Mutating a nanobody against YjcQ

The target was the YjcQ protein from Lachnospiraceae.

Target sequence: MKRGIDMGTQLSKDADKLLCILYKKYLDKRKENVPKNDAKLCGGSNLIRDTLVPNWSLSDVDNTCWELSRAGMLKVNGSNNSIYLVWLSDSGIVYMENRFKNGVKEVTEFLTSFIP

Starting nanobody, numbered sequentially along the chain: QVQLQESGGGLVQAGGSLRLSCAASGSLDSFLGVGWYRQAPGKEREQVAGINIKGKTNYADSVKGRFTISRDNDTVYLQMNSLKPEDTAVYYCAAMDVLDKLRGRGYNYWGQGTQVTVSS

Predicted starting complex, target first:
């Protein structure tokens, strides 16, 4: 029975990909001893697009960040097409920790599935 | 951030052996893979061996059976046996972050290189 659990955490393919990318960056920062509250910061949607997903339109980045916010994975500050700050939420981090229990190696392996 | 440092190069007679080491200053688990490359004077840089995050290896045809790549934690080795004068080159360790590969970029973490000279 998937009622309740899966309905709140089902993500589009793009949202799943972006969340994994942001979480991998979070883990890399934590390995470099960046404090947790600073490591959760992802920047604005322009920065995310330009540095992490440059082949996406800004509109797709914005919409995907809002999808992830509605799912409880991100906190987003901004408006329709002007997202100026994004964080991984504490709930998002817990979700990803439970999904990737072996840490960055497991995230890296999963992200290879998006390479043609 | 992560830095790669090669060691183990030197002068060796044909038929001899050398073992190169690539030490990472941080975790290699963030990388899709690590490779050994070489460049002889006047030639283009070429990959001689690679090892991916799952431990699968690959080799250039010119070194198969003679060279072996391996990984132990955050150090990658290249065992070079039956060395030939044609193996003379600067050998580089390189790593590819999975996120850089997803963005369509190539290897962007490189060591400074170690010289291998094989005398006849």
């Amino acid at each position: 029975m998937k009622r309740g659990i899966d309905m709140g955490t089902q993500l589009s393919k793009d949202a799943d990909k972006l969340l994994c990318i942001l979480y991998k960056k979070y883990l890399d920062k934590r390995k470099e001893n960046v404090p947790k509250n600073d490591a959760k910061l992802c920047g604005g949607s322009n920065l995310i697009r330009d540095t992490l997903v440059p082949n996406w339109s800004l509109s797709d980045v914005d919409n995907t960040c809002w999808e992830l916010s509605r799912a409880g994975m991100l906190k987003v500050n901004g408006s329709n097409n002007s997202i100026y700050l994004v964080w991984l939420s504490d709930s998002g981090i817990v979700y990803m920790e439970n999904r990737f229990k072996n840490g960055v190696k497991e995230v890296t392996e999963f992200l290879t599935s998006f390479i043609p | 951030q992560v830095q790669l440092q090669e060691s183990g190069g030197g002068l060796v007679q044909a038929g001899g052996s050398l073992r190169l080491s690539c030490a990472a200053s941080g975790s290699l688990d963030s990388f899709l893979g690590v490779g050994w490359y070489r460049q002889a004077p006047g030639k283009e840089r070429e990959q001689v061996a690679g090892i991916n995050i799952k431990g699968k290896t690959n080799y250039a045809d010119s070194v198969k059976g003679r060279f072996t790549i391996s990984r132990d934690n955050d150090t990658v080795y290249l065992q070079m046996n039956s060395l030939k004068p044609e193996d003379t080159a600067v050998y580089y360790c390189a790593a590819m972050d999975v996120l850089d590969k997803l963005r369509g970029r190539g290897y962007n973490y490189w060591g400074q290189g170690t010289q291998v000279t094989v005398s006849s």

All structures and binding outcomes here were predicted computationally, not measured.

The first step, L102→S in the nanobody's CDR3, was predicted to be strongly deleterious. Leucine had rested against target L111, F114 and I115, whereas serine only grazed I115. A small polar side chain probably left this hydrophobic patch uncovered.

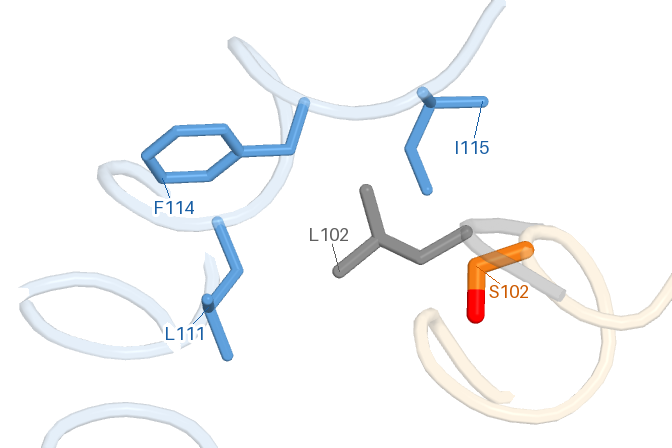
L102→S beside target L111, F114 and I115, with the old side chain gray, the new one orange and target residues blue. The close-ups each come from a single predicted structure, whose polar contacts are dashed; the text goes by what most predictions agree on, which may be fewer bonds.

Next, S27→R, D29→Y and L32→E in CDR1, together with R103→Y in CDR3, were predicted to be highly deleterious. The original residues had reached target K31, K105, T108, T112, I115 and the T51 region. The variant could not be placed reliably, and no single mutation could be blamed.

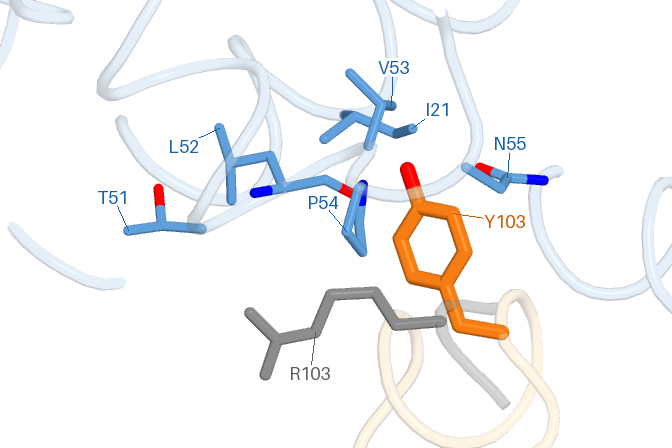
R103→Y, overlaid on the parent's pose, near target T51, L52 and P54.

S30→G in CDR1 was predicted to be neutral, and the parent was kept. Glycine preserved the backbone hydrogen bond to target K24 but lost serine's bond to target D28, suggesting that the hydroxyl contributed little.

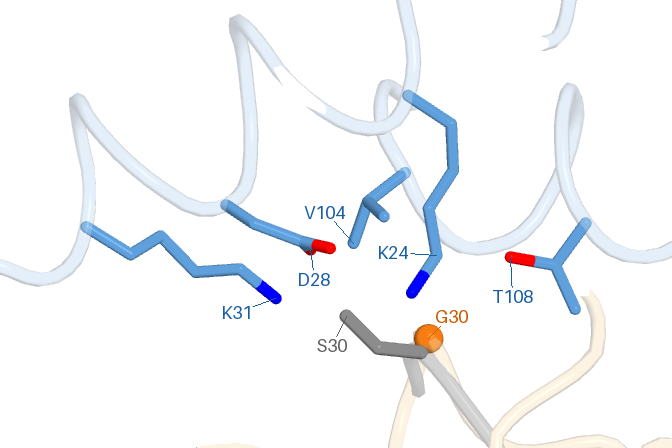
S30→G with target K24 and D28.

For L102→F, the prediction was strongly deleterious. Phenylalanine kept leucine's partners and added target K17 and I21, while binder R103 came near the similarly charged target K25. With serine also disfavored, the site seemed to need leucine's size and shape rather than simply more contact.

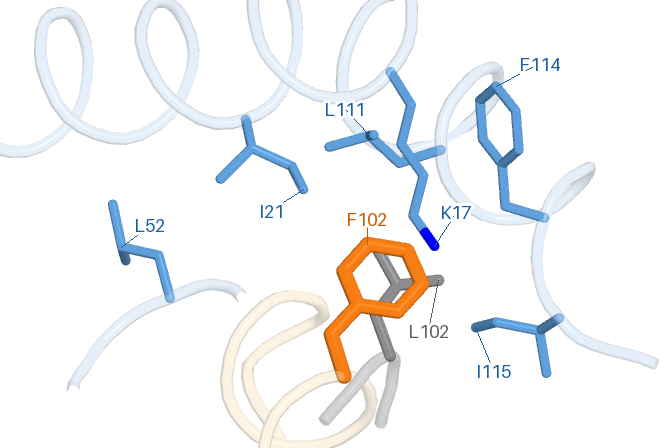
L102→F among target K17, I21, L111, F114 and I115.

D97→S in CDR3 was also predicted to be very deleterious. Aspartate had formed a salt bridge with target K24, while serine made no lasting contact, and binder S30 lost its bond to K24 too. The bridge apparently outweighed any repulsion between binder D97 and nearby target D28.

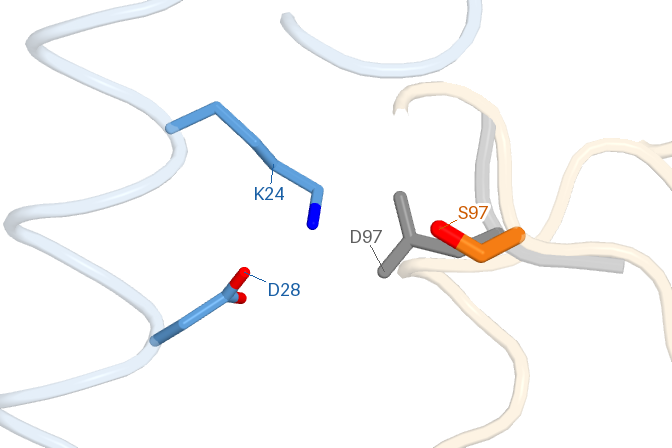
D97→S with target K24 and D28.

A step combining D29→N, S30→N, L32→I and L102→T was predicted to be severely deleterious. No dependable binding geometry emerged. Putting a smaller, polar residue at binder position 102 echoed the serine result, but the CDR1 mutations could also have contributed.

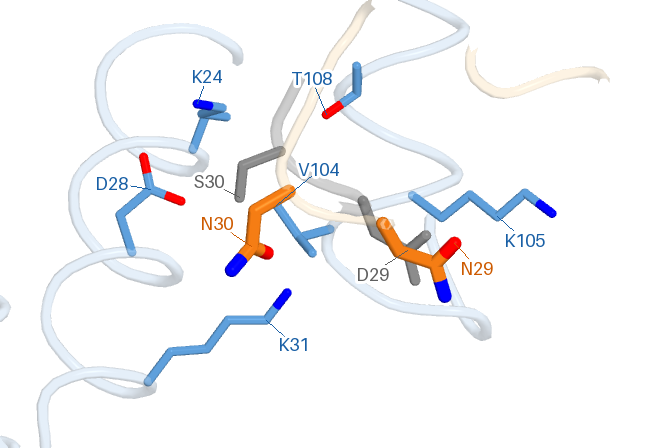
S30→N and D29→N, overlaid on the parent's pose, near target K24, D28, K105 and T108.

R103→A was predicted to be beneficial and became the parent. Arginine had hydrogen-bonded to the backbone of target T51 and lain against T51, L52 and P54. Alanine touched only P54, and binder R105 took up the bond to T51. The shorter side chain may have made room for this neighbor while preserving a small nonpolar contact.

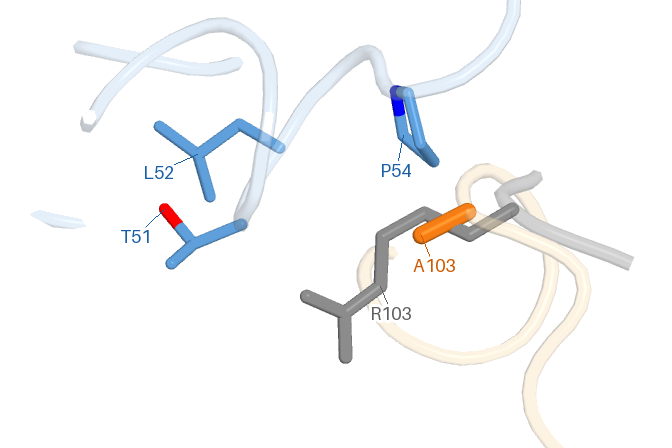
R103→A with target T51, L52 and P54.

L32→H in CDR1 was predicted to be beneficial and was carried forward. In this parent, leucine touched only target I115. Histidine kept that contact while packing against and hydrogen-bonding to target T112, and binder I53 gained contact with target T108 and T112. A ring with polar nitrogens plausibly suited this mixed surface, enough to offset the loss of binder S30's bond to target K24 and binder L102's contact with target F114.

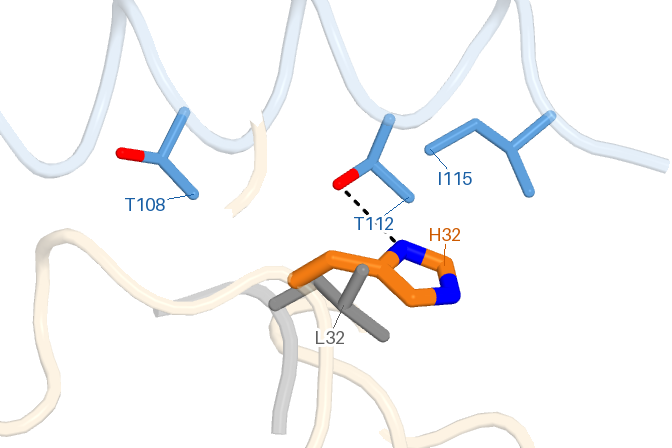
L32→H with target T108, T112 and I115.

The prediction for K101→R in CDR3 was neutral, so the parent stayed. Both long, positively charged side chains leaned on target I115, and the guanidinium group found no new partner.

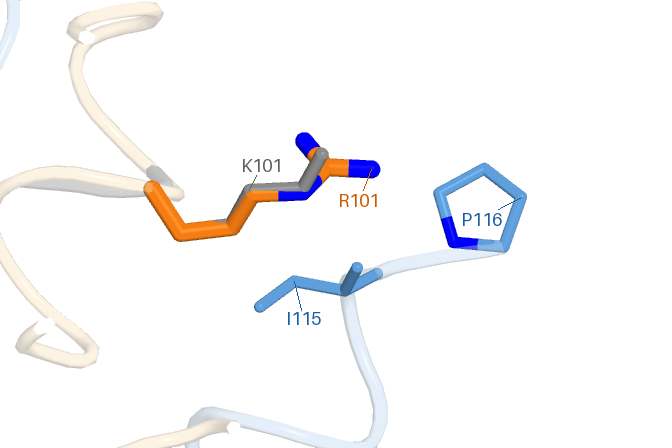
K101→R with target I115 and P116.

Together, D29→F, H32→I, A103→R and R105→E were predicted to be deleterious. Phenylalanine retained aspartate's contacts with target K105 and T108, but isoleucine lost the hydrogen bond to target T112 and the contact with I115. Arginine at binder position 103 reclaimed the target T51 backbone, while glutamate at 105 had no stable partner. Undoing the earlier gains probably mattered more than new backbone bonds from the nanobody's N-terminus to target E32, though the effects were not separable.

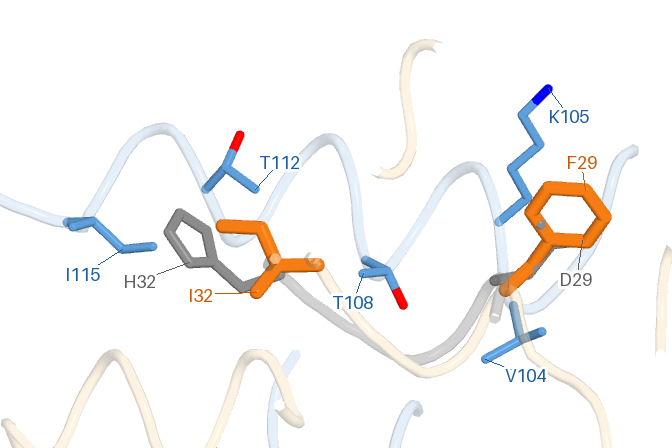
D29→F and H32→I with target K105, T108, T112 and I115.

The set D29→Q, F31→T, L99→F and A103→V was predicted to be strongly deleterious. The modelled complex was too uncertain for contacts to be read. Binder L99 had fitted against target I21, K24 and K25, where a rigid ring may have sat poorly, but that mutation was not isolated.

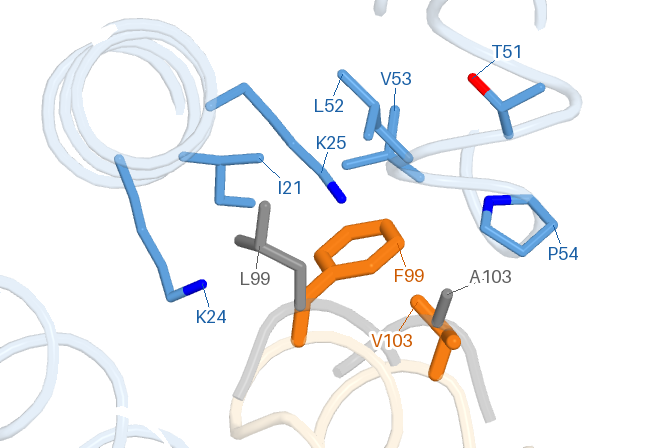
L99→F and A103→V near target I21, K24, K25 and P54.

I53→L in CDR2 had a predicted effect that was strongly deleterious. Isoleucine had spanned target K105, T108, E109 and T112, while leucine reached only T108 and E109. Contacts returned elsewhere, from binder S30 to target K24 and binder L102 to target F114, without compensating. Since the two side chains are isomers, isoleucine's branching near the backbone probably gave the better fit on this helix.

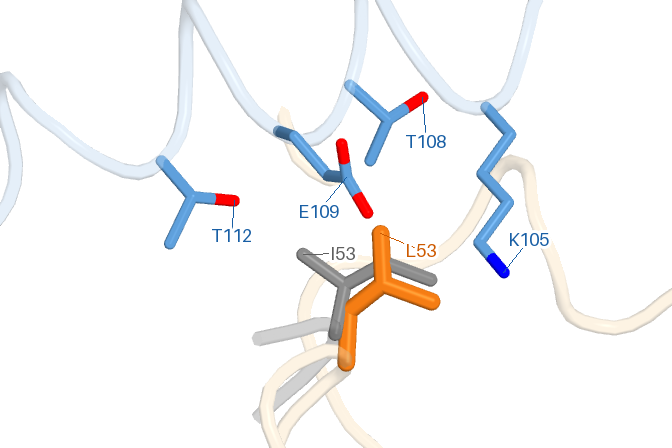
I53→L with target K105, T108, E109 and T112.

Introducing S30→Y, I53→S, V98→Y and L99→Y at once was predicted to be highly deleterious. The nanobody's position on the target became uncertain. Binder V98 had nestled among target K24, T108 and L111, beside L99, so crowding by tyrosines was plausible, as was lost packing at binder position 53.

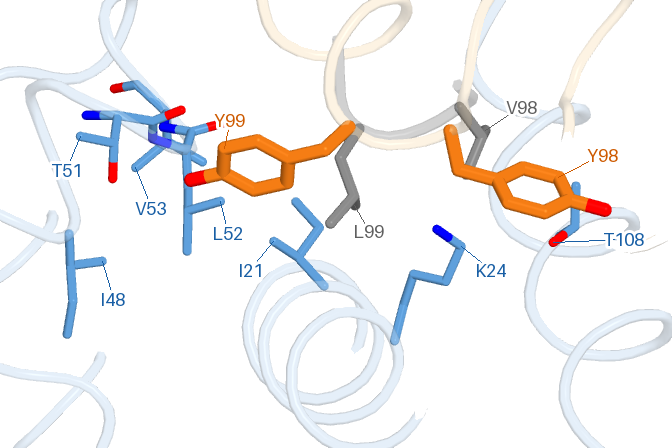
L99→Y and V98→Y, overlaid on the parent's pose, near target I21, K24, L52 and T108.

On its own, L99→Y was predicted to be strongly deleterious. Tyrosine kept contact with target I21, K24 and K25, reached L52 and hydrogen-bonded to the K25 backbone. However, binder D97 lost its salt bridge to target K24, and binder V98 came away from target T108. The larger ring seemed to gain its contacts by displacing its CDR3 neighbors.

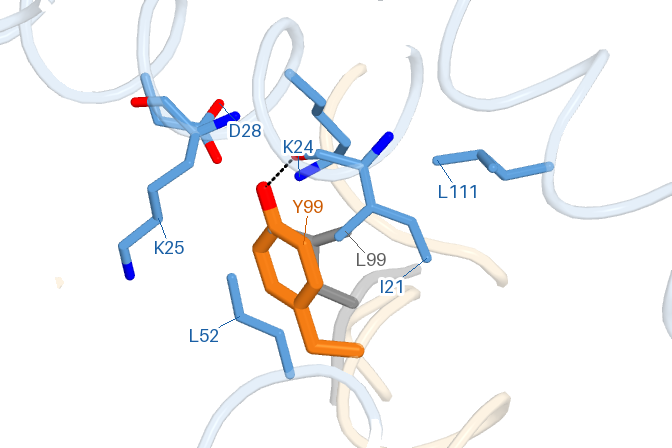
L99→Y with target I21, K24, K25 and L52.

D97→W was predicted to be severely deleterious. No trustworthy arrangement of the complex was found. Like serine, tryptophan lacked the negative charge needed to pair with target K24, and its bulk may have added a clash.

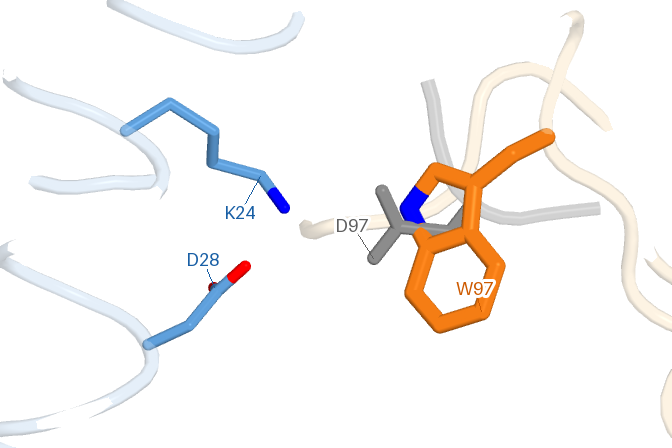
D97→W, overlaid on the parent's pose, near target K24 and D28.

A strongly deleterious effect was predicted for D29→K. Lysine kept both the packing against target K105 and the backbone bond to target T108. Binder S30 lost its bond to target D28, but that had seemed dispensable earlier, so the contacts did not explain the size of the drop. Placing a positive charge beside target K105 was a possible cause.

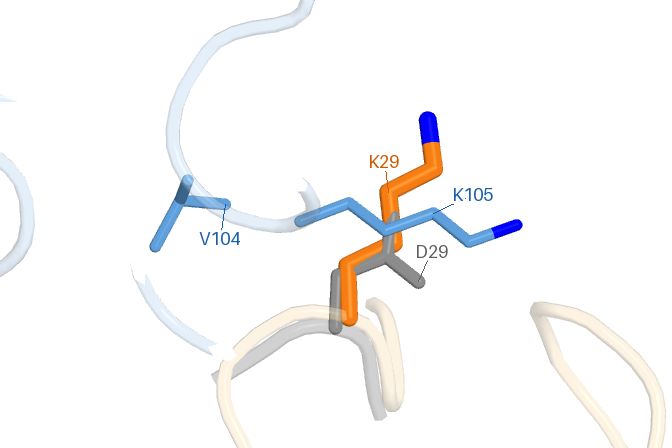
D29→K with target V104 and K105.

The combination G33→A, N58→D, M96→L and K101→R was predicted to be beneficial and became the parent. Binder positions 33, 58 and 96 had no persistent target contact before or after, and R101 lay against target I115 as lysine had. The contacts therefore offered no explanation. Since K101→R alone had been neutral, the other mutations may have helped indirectly, perhaps by steadying the loops.

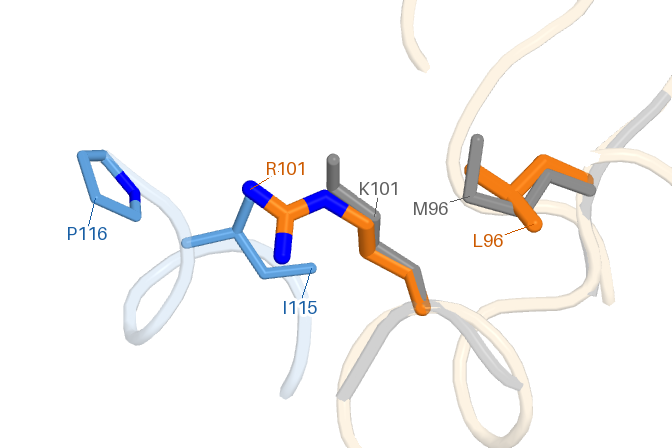
K101→R and M96→L, with target I115 and P116.

F31→D in CDR1 was predicted to be strongly deleterious, leaving the parent in place. Phenylalanine had only brushed target T108. Aspartate sat more closely against it, and binder K54 gained a bond to the target I115 backbone, but binder D29 lost target K105 and T108, and binder S30 lost target D28. The aromatic ring may have served mainly to hold CDR1 in shape.

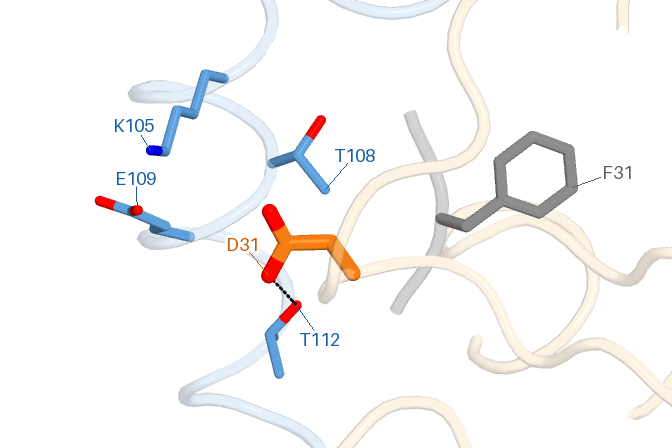
F31→D with target K105, T108, E109 and T112.

The best design carried L32→H, G33→A, N58→D, M96→L, K101→R and R103→A. It was predicted to be a large improvement on the start, with a confidently modelled interface.

Final sequence: QVQLQESGGGLVQAGGSLRLSCAASGSLDSFHAVGWYRQAPGKEREQVAGINIKGKTDYADSVKGRFTISRDNDTVYLQMNSLKPEDTAVYYCAALDVLDRLAGRGYNYWGQGTQVTVSS

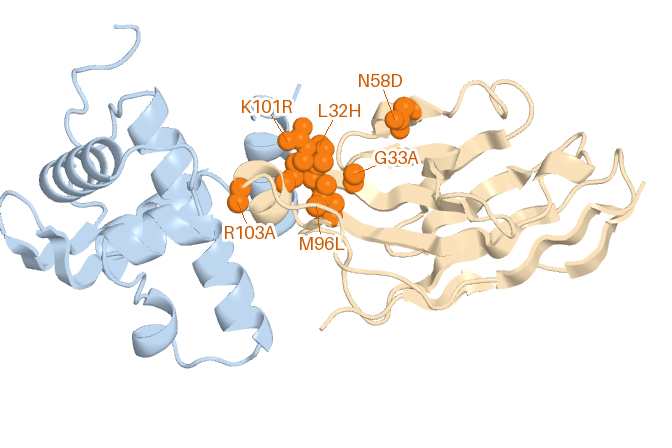
The final complex, with the target pale blue, the nanobody pale orange and the side chains that differ from the start as orange spheres.

Overall, the predictions favored closely fitting aliphatic side chains on the target's helices: binder L102 against target I21, L111 and I115, binder L99 against target I21, K24 and K25, and binder I53 along target T108, E109 and T112. Binder V98 sat among target K24, T108 and L111, though it was never varied alone. The favored polar partners were an acid at binder position 97 for target K24 and histidine at 32 for target T112. A small residue at binder position 103 suited target P54, with binder R105 bonding to the target T51 backbone. Binder position 30 accepted serine or glycine, and 101 accepted lysine or arginine.

The predictions disfavored aromatic rings at binder positions 99 and 102, serine at 102, loss of the acid at 97, leucine at 53, lysine at 29 and aspartate in place of F31. Extra contacts were not expected to help when they came at the cost of the target K24 salt bridge or the seating of CDR1.